# A nanobody against a phage tail assembly protein

The target was a phage tail assembly protein from Cyanobacteriota, possibly a single domain of it.

Target sequence: MDYTEFEFILPKGLVDRSGDIHRQGMMRLATGNDEILVQKDPRVRADPYYRILVNLSQVITHLGTLSSVTPQLLEQLFLIDLVYLQGFLNHINQQNGRLSPQGEF

Starting nanobody (VHH): QVQLQESGGGLVQAGGSLRLSCAKSGRTSDDYIMGWFRQAPGKEREFVAAISWFGGGTNYADSVKGRFTILRDKGMNTAYLQMNSLEPEDTAVYYCAAKHITRPASADYEFWGQGTQVTVSS

Predicted starting complex, target first:
């Protein structure tokens, strides 16, 4: 079974409390377990927009040097970066419906 | 199989500007990170800048921030490195490189151009 992560670079980047800017990261595809966890998050029922942050926090496996990627951290993204991440996730989902000649995504 | 061809290197006076180009051909898609690296004589190759072909996000080494700009033109399938305020320490062979987005962020780039010399005289 191939474990696949996809590298992205944010247009503006997330600024942490130390003032460091995190642009380079990795994202994996979502699983059925991610969907279960999203539906269990109490903030998702109160705000459909918060579902997006929970989804992204589950699939972003690495962002700069940050120790963890949480929905609360992602609230600090510039909107252009948030829209970018949604587009990137959709893009990798579409591309992974096809195998390359080398059999990798 | 991505093929990369650099151009635009040369001799320039300190404080001047150069624009490097990297044409990407062969297997092409939005699924690549394009990068520029440089290597001065007797030194290790170092990262300069990268751009995501999807979405155009960029990242720069601290030593070039504010002076260099990486750009891409998807229609021409070409990445550029605009280098302003050049200093003698920028003298190096500059390489264009590409890696598939499924490679780990820390992994070496997969495809490399031949390199183009940039010489900055004082």
């Amino acid at each position: 079974m191939d474990y696949t992560e996809f590298e992205f670079i944010l247009p503006k980047g997330l600024v942490d409390r130390s003032g460091d800017i995190h642009r380079q990261g990795m994202m994996r595809l979502a699983t059925g377990n991610d969907e279960i966890l999203v539906q269990k998050d109490p903030r998702v029922r109160a705000d459909p927009y918060y579902r997006i942050l929970v989804n992204l926090s589950q699939v972003i496996t690495h962002l700069g040097t940050l120790s963890s990627v949480t929905p609360q951290l992602l609230e600090q993204l510039f909107l252009i970066d948030l829209v970018y991440l949604q587009g990137f996730l959709n893009h990798i989902n579409q591309q992974n419906g096809r195998l390359s000649p080398q059999g990798e995504f | 199989q991505v093929q990369l061809q650099e151009s635009g290197g040369g001799l320039v006076q300190a404080g001047g500007s150069l624009r490097l180009s990297c044409a990407k051909s062969g297997r092409t898609s939005d699924d690549y990170i394009m990068g520029w690296f440089r290597q001065a004589p007797g030194k290790e190759r170092e990262f300069v800048a990268a751009i995501s072909w999807f979405g155009g996000g960029t990242n720069y080494a601290d030593s070039v921030k504010g002076r260099f700009t990486i750009l891409r033109d998807k229609g021409m399938n070409t990445a550029y490195l605009q280098m302003n305020s050049l200093e003698p320490e920028d003298t190096a062979v500059y390489y264009c490189a590409a890696k598939h987005i499924t490679r780990p962020a820390s992994a070496d780039y997969e495809f490399w151009g031949q390199g183009t010399q940039v010489t900055v005289s004082s």

Residues are numbered sequentially along each chain, not by an antibody scheme. The target's site combined strand residues, notably Glu5, Phe6, Glu7, Ile9 and Met26, with a helical face bearing Tyr84, Gly87, Phe88 and His91. All structures and binding effects here were predicted by a model, and experiments might show otherwise.

Initially, the binder's Phe54 lay against the helix, Asp31 hydrogen-bonded to target His91, and Ile33 and Ser52 covered target Ile9. In CDR3, Lys99 formed a salt bridge with target Glu7, whose backbone paired with that of binder Ile101. Each candidate was compared with the parent sequence, the best design up to that point.

## 1. Phe54 to Trp and Thr58 to Ala

With these CDR2 mutations the candidate was predicted to bind better, and it became the parent sequence. Trp54 kept phenylalanine's packing on the target helix and added a hydrogen bond to His91, as an indole NH can. The binder's Gly55 backbone also bonded to target Tyr84, and Gly57 paired with the backbone of target Ile9. Position 58 stayed peripheral, making tryptophan the likelier contributor, although neither mutation was tested alone.

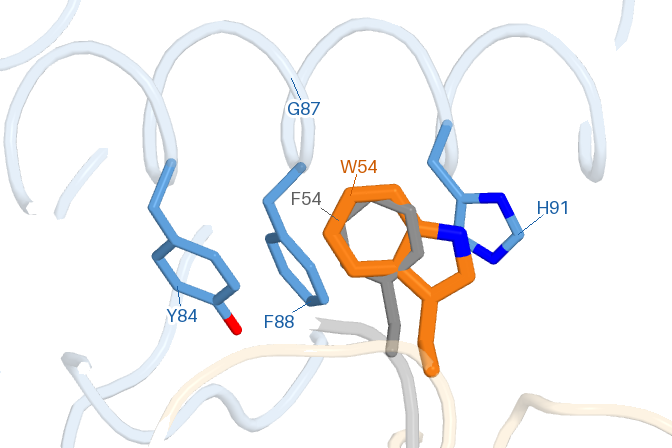
Phe54 to Trp beside target Tyr84, Gly87, Phe88 and His91, with the old side chain gray, the new one orange and target residues blue. Throughout, dashed lines are the polar contacts of just the one model drawn; some don't hold up in repeat predictions, and the text doesn't count them.

## 2. Gly57 to Leu and Ala105 to Lys

By the model, this candidate was far less likely to bind. No reliable pose emerged. In the parent, Gly57 in CDR2 had paired with target Ile9, and Ala105 in CDR3 had rested on target Met26. Either close approach may have lacked room for a larger residue.

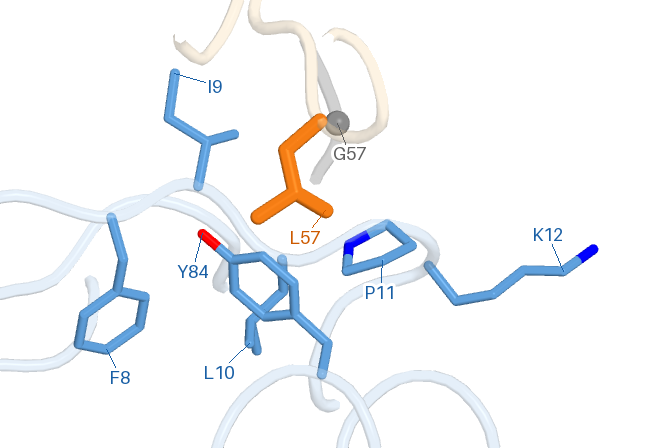
Gly57 to Leu, overlaid on the parent's pose near target Ile9, Pro11 and Tyr84.

## 3. Ile51 to Ala and Thr102 to Lys

The modelled interface improved, and both mutations were carried forward. Lys102 in CDR3 lay against target Thr4 and Phe6 as threonine had, while neighboring Arg103 gained a main-chain hydrogen bond with target Glu5. Position 51 in CDR2 only grazed target Ile9 in either form. Extended backbone pairing along the target strand plausibly explained the gain.

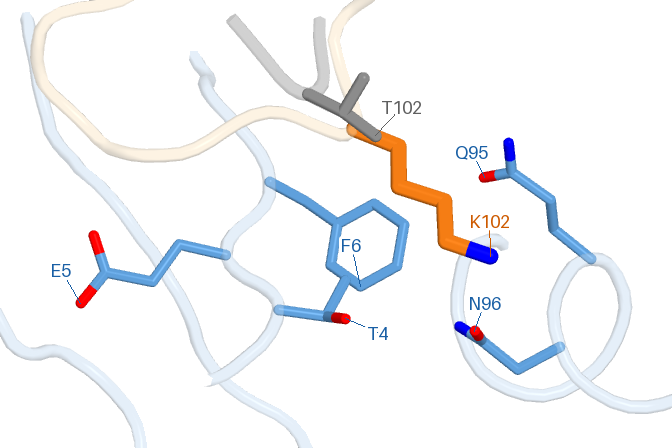
Thr102 to Lys near target Thr4, Glu5 and Phe6.

## 4. Asp31 to Gly and Lys102 to Tyr

Predicted binding was far worse, and the binder could not be placed with confidence. Glycine removed the CDR1 carboxylate that had hydrogen-bonded to target His91 and Gln95. Tyrosine put a rigid ring where flexible lysine had met target Thr4 and Phe6. Either could have been responsible.

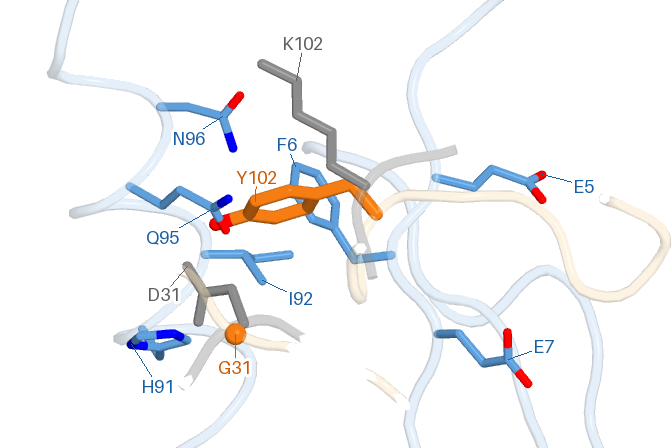
Lys102 to Tyr and Asp31 to Gly, overlaid on the parent's pose near target Phe6, His91 and Gln95.

## 5. Asn59 to His and Lys102 to Leu

This candidate scored below the parent sequence in the model. His59 in CDR2 pressed more closely on target Ile9 and Gln24, but Leu102 left Thr4 and Phe6 for the target's Ile92, Gln95 and Leu99. The shifted binder gained other CDR3 contacts while losing the hydrogen bonds from Asp31, Trp54 and Gly55 to the helix. Leucine may have favored a competing hydrophobic patch.

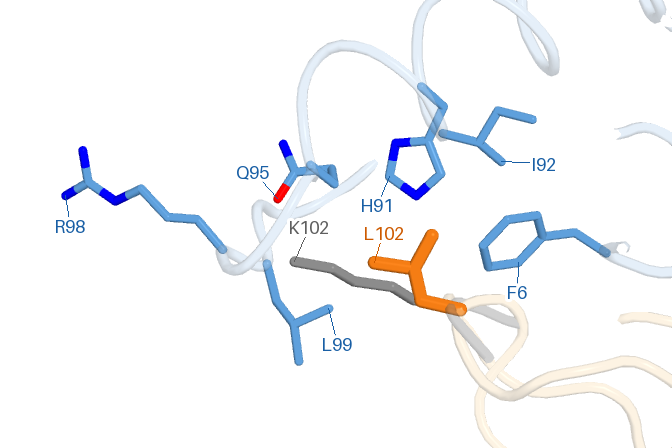
Lys102 to Leu near target Ile92, Gln95 and Leu99, with the parent overlaid on the new pose.

## 6. Ala50 to Glu and Ser52 to Asn

The modelled interface deteriorated with this CDR2 pair. Both original residues had only brushed target Ile9. Asn52 now bonded to the backbone of target Glu7, and further hydrogen bonds reached target Arg23 and Gln24. However, Glu50 settled on Ile9 with its negative charge close to that of Glu7, a repulsion that probably outweighed those gains.

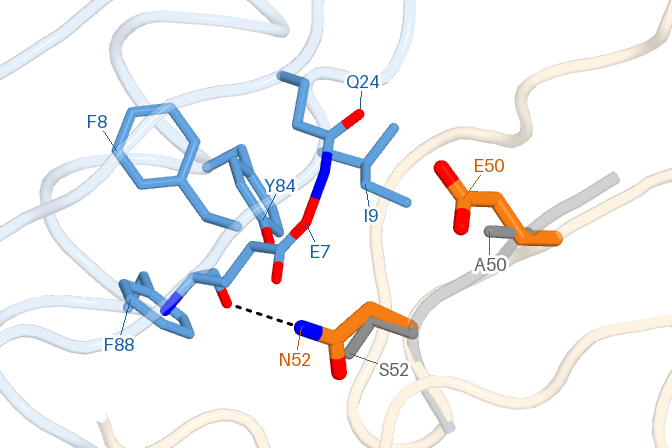
Ser52 to Asn and Ala50 to Glu near target Glu7, Ile9 and Gln24.

## 7. Ile101 to Phe and Arg103 to Lys

This CDR3 candidate was predicted to bind worse. Phe101 preserved isoleucine's contacts with target Phe6 and Phe88 and its backbone pairing with Glu7, but Lys103 lost the main-chain bond to target Glu5. Because that bond needs no particular side chain, either mutation may have disturbed how the loop sat.

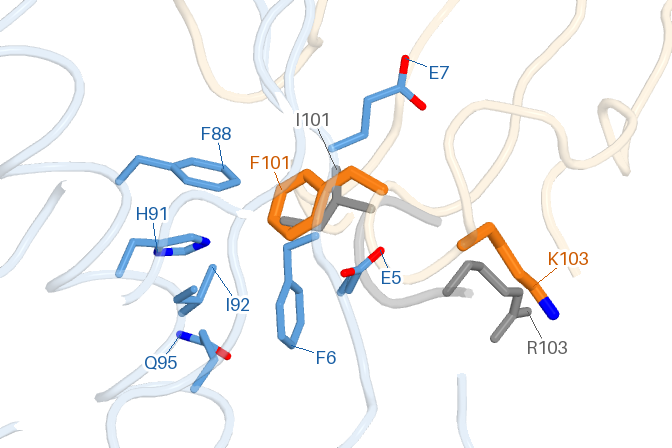
Ile101 to Phe and Arg103 to Lys near target Glu5, Phe6, Glu7 and Phe88.

## 8. Trp54 to Tyr and His100 to Gln

Predicted binding was essentially unchanged, and the parent sequence was retained. Tyr54 covered target Tyr84, Phe88 and His91, hydrogen-bonding to the Gly87 backbone instead of His91. In CDR3, Gln100 gave up only a faint contact with target Gln95. The helix seemed to accept either aromatic hydrogen-bond donor.

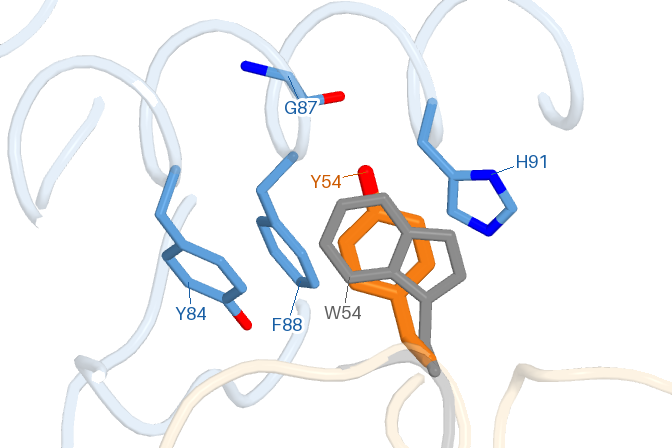
Trp54 to Tyr beside target Tyr84, Gly87, Phe88 and His91.

## 9. Asn59 to Tyr and Arg103 to Asn

The model scored this candidate about level with the parent sequence, and it was not adopted. Position 59 remained marginal, with tyrosine just reaching target Gln24. Asn103 kept the backbone bond to target Glu5, suggesting that the main chain mattered more there than arginine's charge.

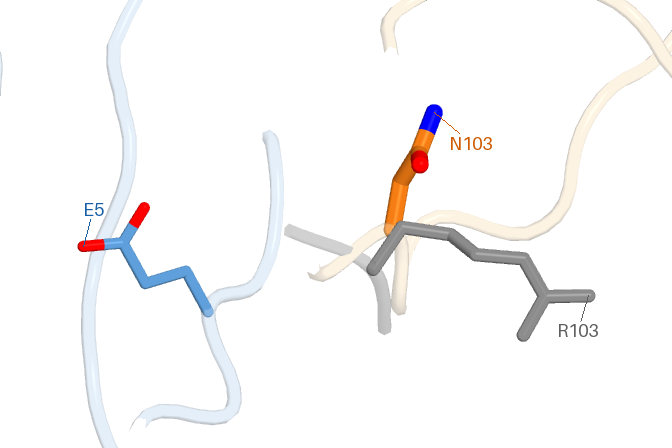
Arg103 to Asn beside target Glu5.

## 10. Gly57 to Leu and Lys102 to Phe

The candidate was predicted to bind far worse and had no dependable pose. Leucine again replaced the glycine paired with target Ile9, and a ring again replaced the lysine lying on target Thr4 and Phe6. Crowding was plausible at both places, but their effects could not be separated.

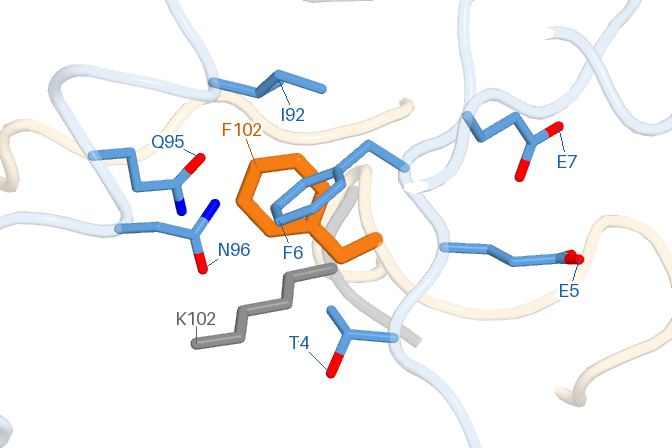
Lys102 to Phe, overlaid on the parent's pose near target Thr4, Phe6 and Ile92.

## 11. Ala51 to Ile and Pro104 to Arg

By the model, this candidate was more likely to bind, and it became the parent sequence. The restored Ile51 still only skimmed target Ile9, and position 104 in CDR3 made no lasting contact before or after. Binder Arg103 gained packing on target Met26, while Gly55 lost its bond to target Tyr84. Direct contacts did not explain the gain, though removing proline may have let CDR3 settle differently.

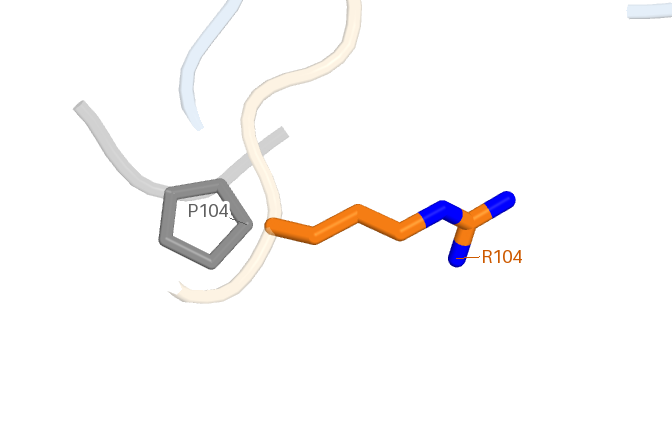
Pro104 to Arg, with no target residue near enough to be drawn.

## 12. Arg27 to Lys and Gly57 to Phe

The modelled interface deteriorated sharply. Position 27 in CDR1 had no stable contact in either form. Phe57 found packing on target Pro11 and Tyr84, and binder Ala58 bonded to target Arg23, but backbone pairing with target Ile9 disappeared. The added contacts apparently could not replace the close approach that glycine allowed.

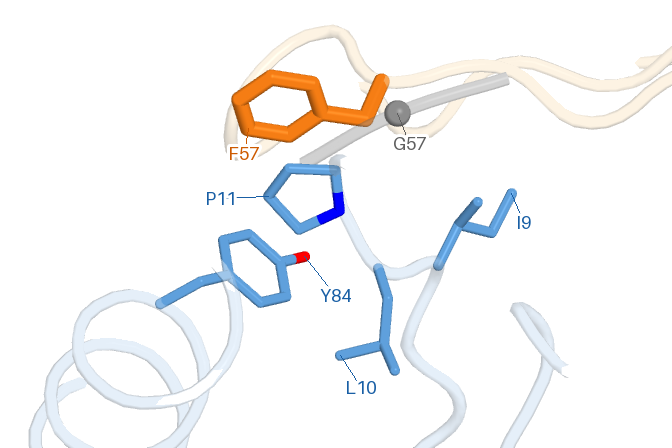
Gly57 to Phe near target Ile9, Pro11 and Tyr84.

## 13. Gly56 to Met and Lys102 to Thr

In predicted binding, this candidate scored far below the parent sequence. Gly56 in CDR2 had lightly touched target Ile9, Pro11 and Tyr84, whereas methionine found no steady partner. The bonds from Trp54 to target His91 and from Gly57 to target Ile9 vanished, and Thr102 held target Phe6 but not Thr4. Both loops may therefore have contributed.

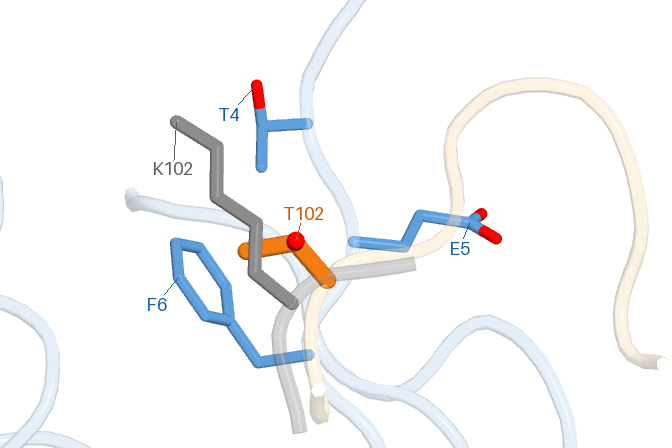
Lys102 to Thr beside target Thr4, Glu5 and Phe6.

## 14. Thr28 to Tyr and Asp31 to Ile

These CDR1 mutations made binding far less likely, by the model. Position 28 stayed out of contact, and Ile31 lost aspartate's hydrogen bond and packing with target His91. The binder shifted, bringing its Tyr32 onto target Phe6, Phe88 and His91 while Trp54 left Tyr84, Gly87 and Phe88. Asp31 had probably helped to fix the orientation.

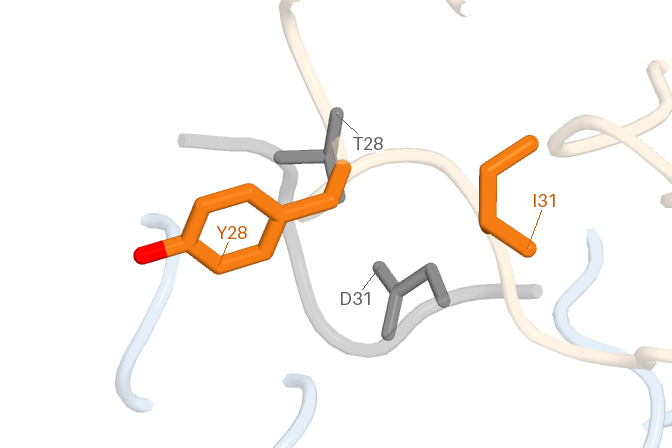
Asp31 to Ile and Thr28 to Tyr, with the parent overlaid on the new pose and no target residue near enough to be drawn.

## 15. Ile33 to Ser and Ile51 to Leu

Binding was predicted to be much worse, with no convincing placement on the target. Ile33 in CDR1 had packed against target Glu7 and Ile9, a surface that small, polar serine would cover poorly. That seemed a likelier cause than the conservative mutation at peripheral position 51.

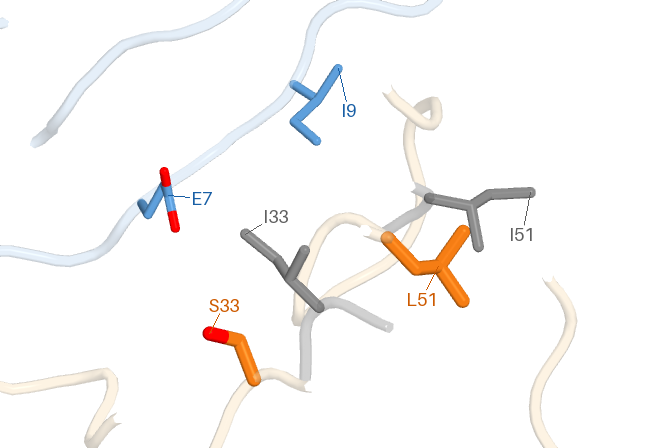
Ile33 to Ser and Ile51 to Leu near target Glu7 and Ile9.

## 16. Arg27 to Gln and Gly56 to Gln

The model scored this candidate below the parent sequence. Neither glutamine engaged the target, so the light contacts of Gly56 were lost, as was the pairing of Gly57 with target Ile9. Since Arg27 had made no steady contact, the result pointed to a CDR2 backbone shape that favored glycine at 56.

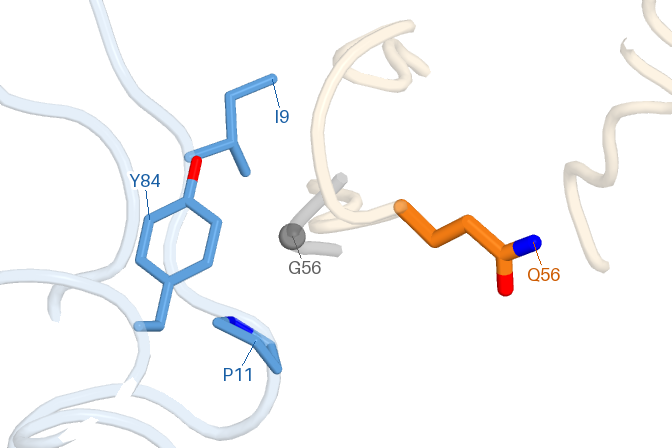
Gly56 to Gln near target Ile9, Pro11 and Tyr84.

## 17. Asp31 to Trp and Arg103 to Lys

The candidate was far less likely to bind, by the model, and its pose was uncertain. Bulky tryptophan replaced the aspartate bonded to target His91. In this parent, Arg103 had packed on target Met26 and held Glu5 through both backbone pairing and a salt bridge. Lysine kept the charge but perhaps not that geometry.

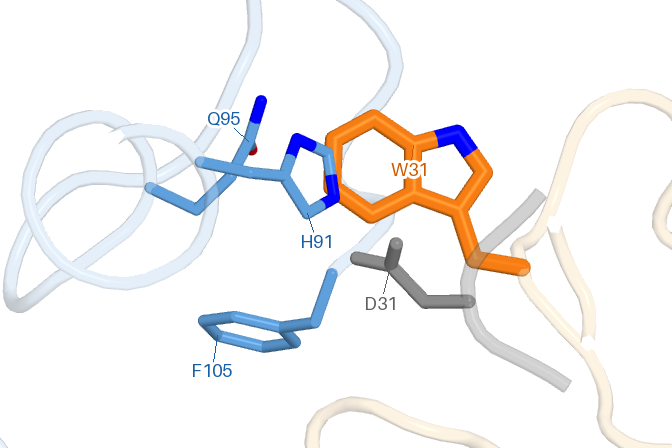
Asp31 to Trp, overlaid on the parent's pose near target His91, Gln95 and Phe105.

## 18. Gly56 to Arg and Asn59 to Tyr

This pair was predicted to bind worse. Tyr59 packed on target Ile9 and hydrogen-bonded to Gln24, both of which asparagine had merely brushed. Arg56 found no partner, however, and the bonds from Trp54 to target His91 and from Gly57 to Ile9 were lost. Tyr59 had been tolerated in candidate 9, so losing glycine was the likelier cause.

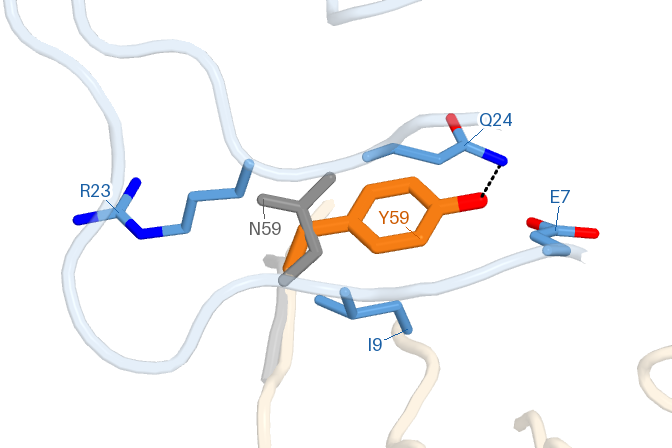
Asn59 to Tyr near target Ile9, Arg23 and Gln24.

## The final design and what the target favored

Candidate 11 was the best overall, differing from the start by Phe54 to Trp, Thr58 to Ala, Thr102 to Lys and Pro104 to Arg. It was predicted to bind far better than the starting nanobody, with moderate confidence in its modelled interface.

Final sequence: QVQLQESGGGLVQAGGSLRLSCAKSGRTSDDYIMGWFRQAPGKEREFVAAISWWGGGANYADSVKGRFTILRDKGMNTAYLQMNSLEPEDTAVYYCAAKHIKRRASADYEFWGQGTQVTVSS

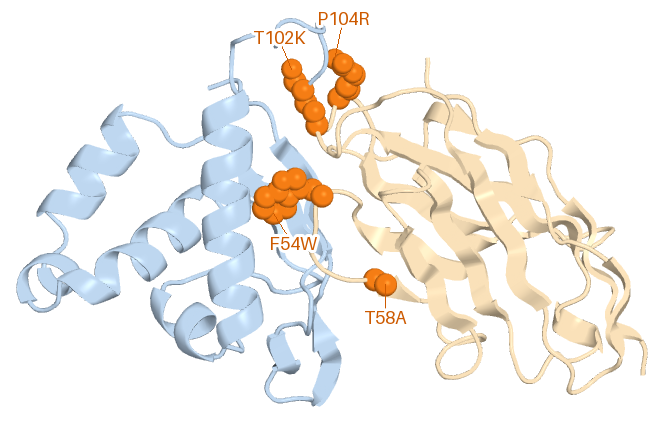
The final complex, with the target pale blue, the binder pale orange and side chains that differ from the start as orange spheres.

The predictions favored a binder that paired its backbone with the target's strand while gripping the adjacent helix. Binder Gly57, Ile101 and Arg103 paired with target Ile9, Glu7 and Glu5, respectively, supported by hydrophobic Ile33 and the Lys99 salt bridge. Glycine was preferred at both 56 and 57, as no replacement preserved the Ile9 pairing. Against the helix, the model favored aspartate at 31 and an aromatic hydrogen-bond donor, tryptophan or tyrosine, at 54. Flexible lysine suited position 102.

Because mutations came in pairs, individual preferences remained inferences. The predictions argued against rings or leucine at binder position 102, a small polar residue at 33, and an acid at 50 beside target Glu7. Above all, they disfavored new side-chain contacts gained at the expense of backbone pairing with the strand.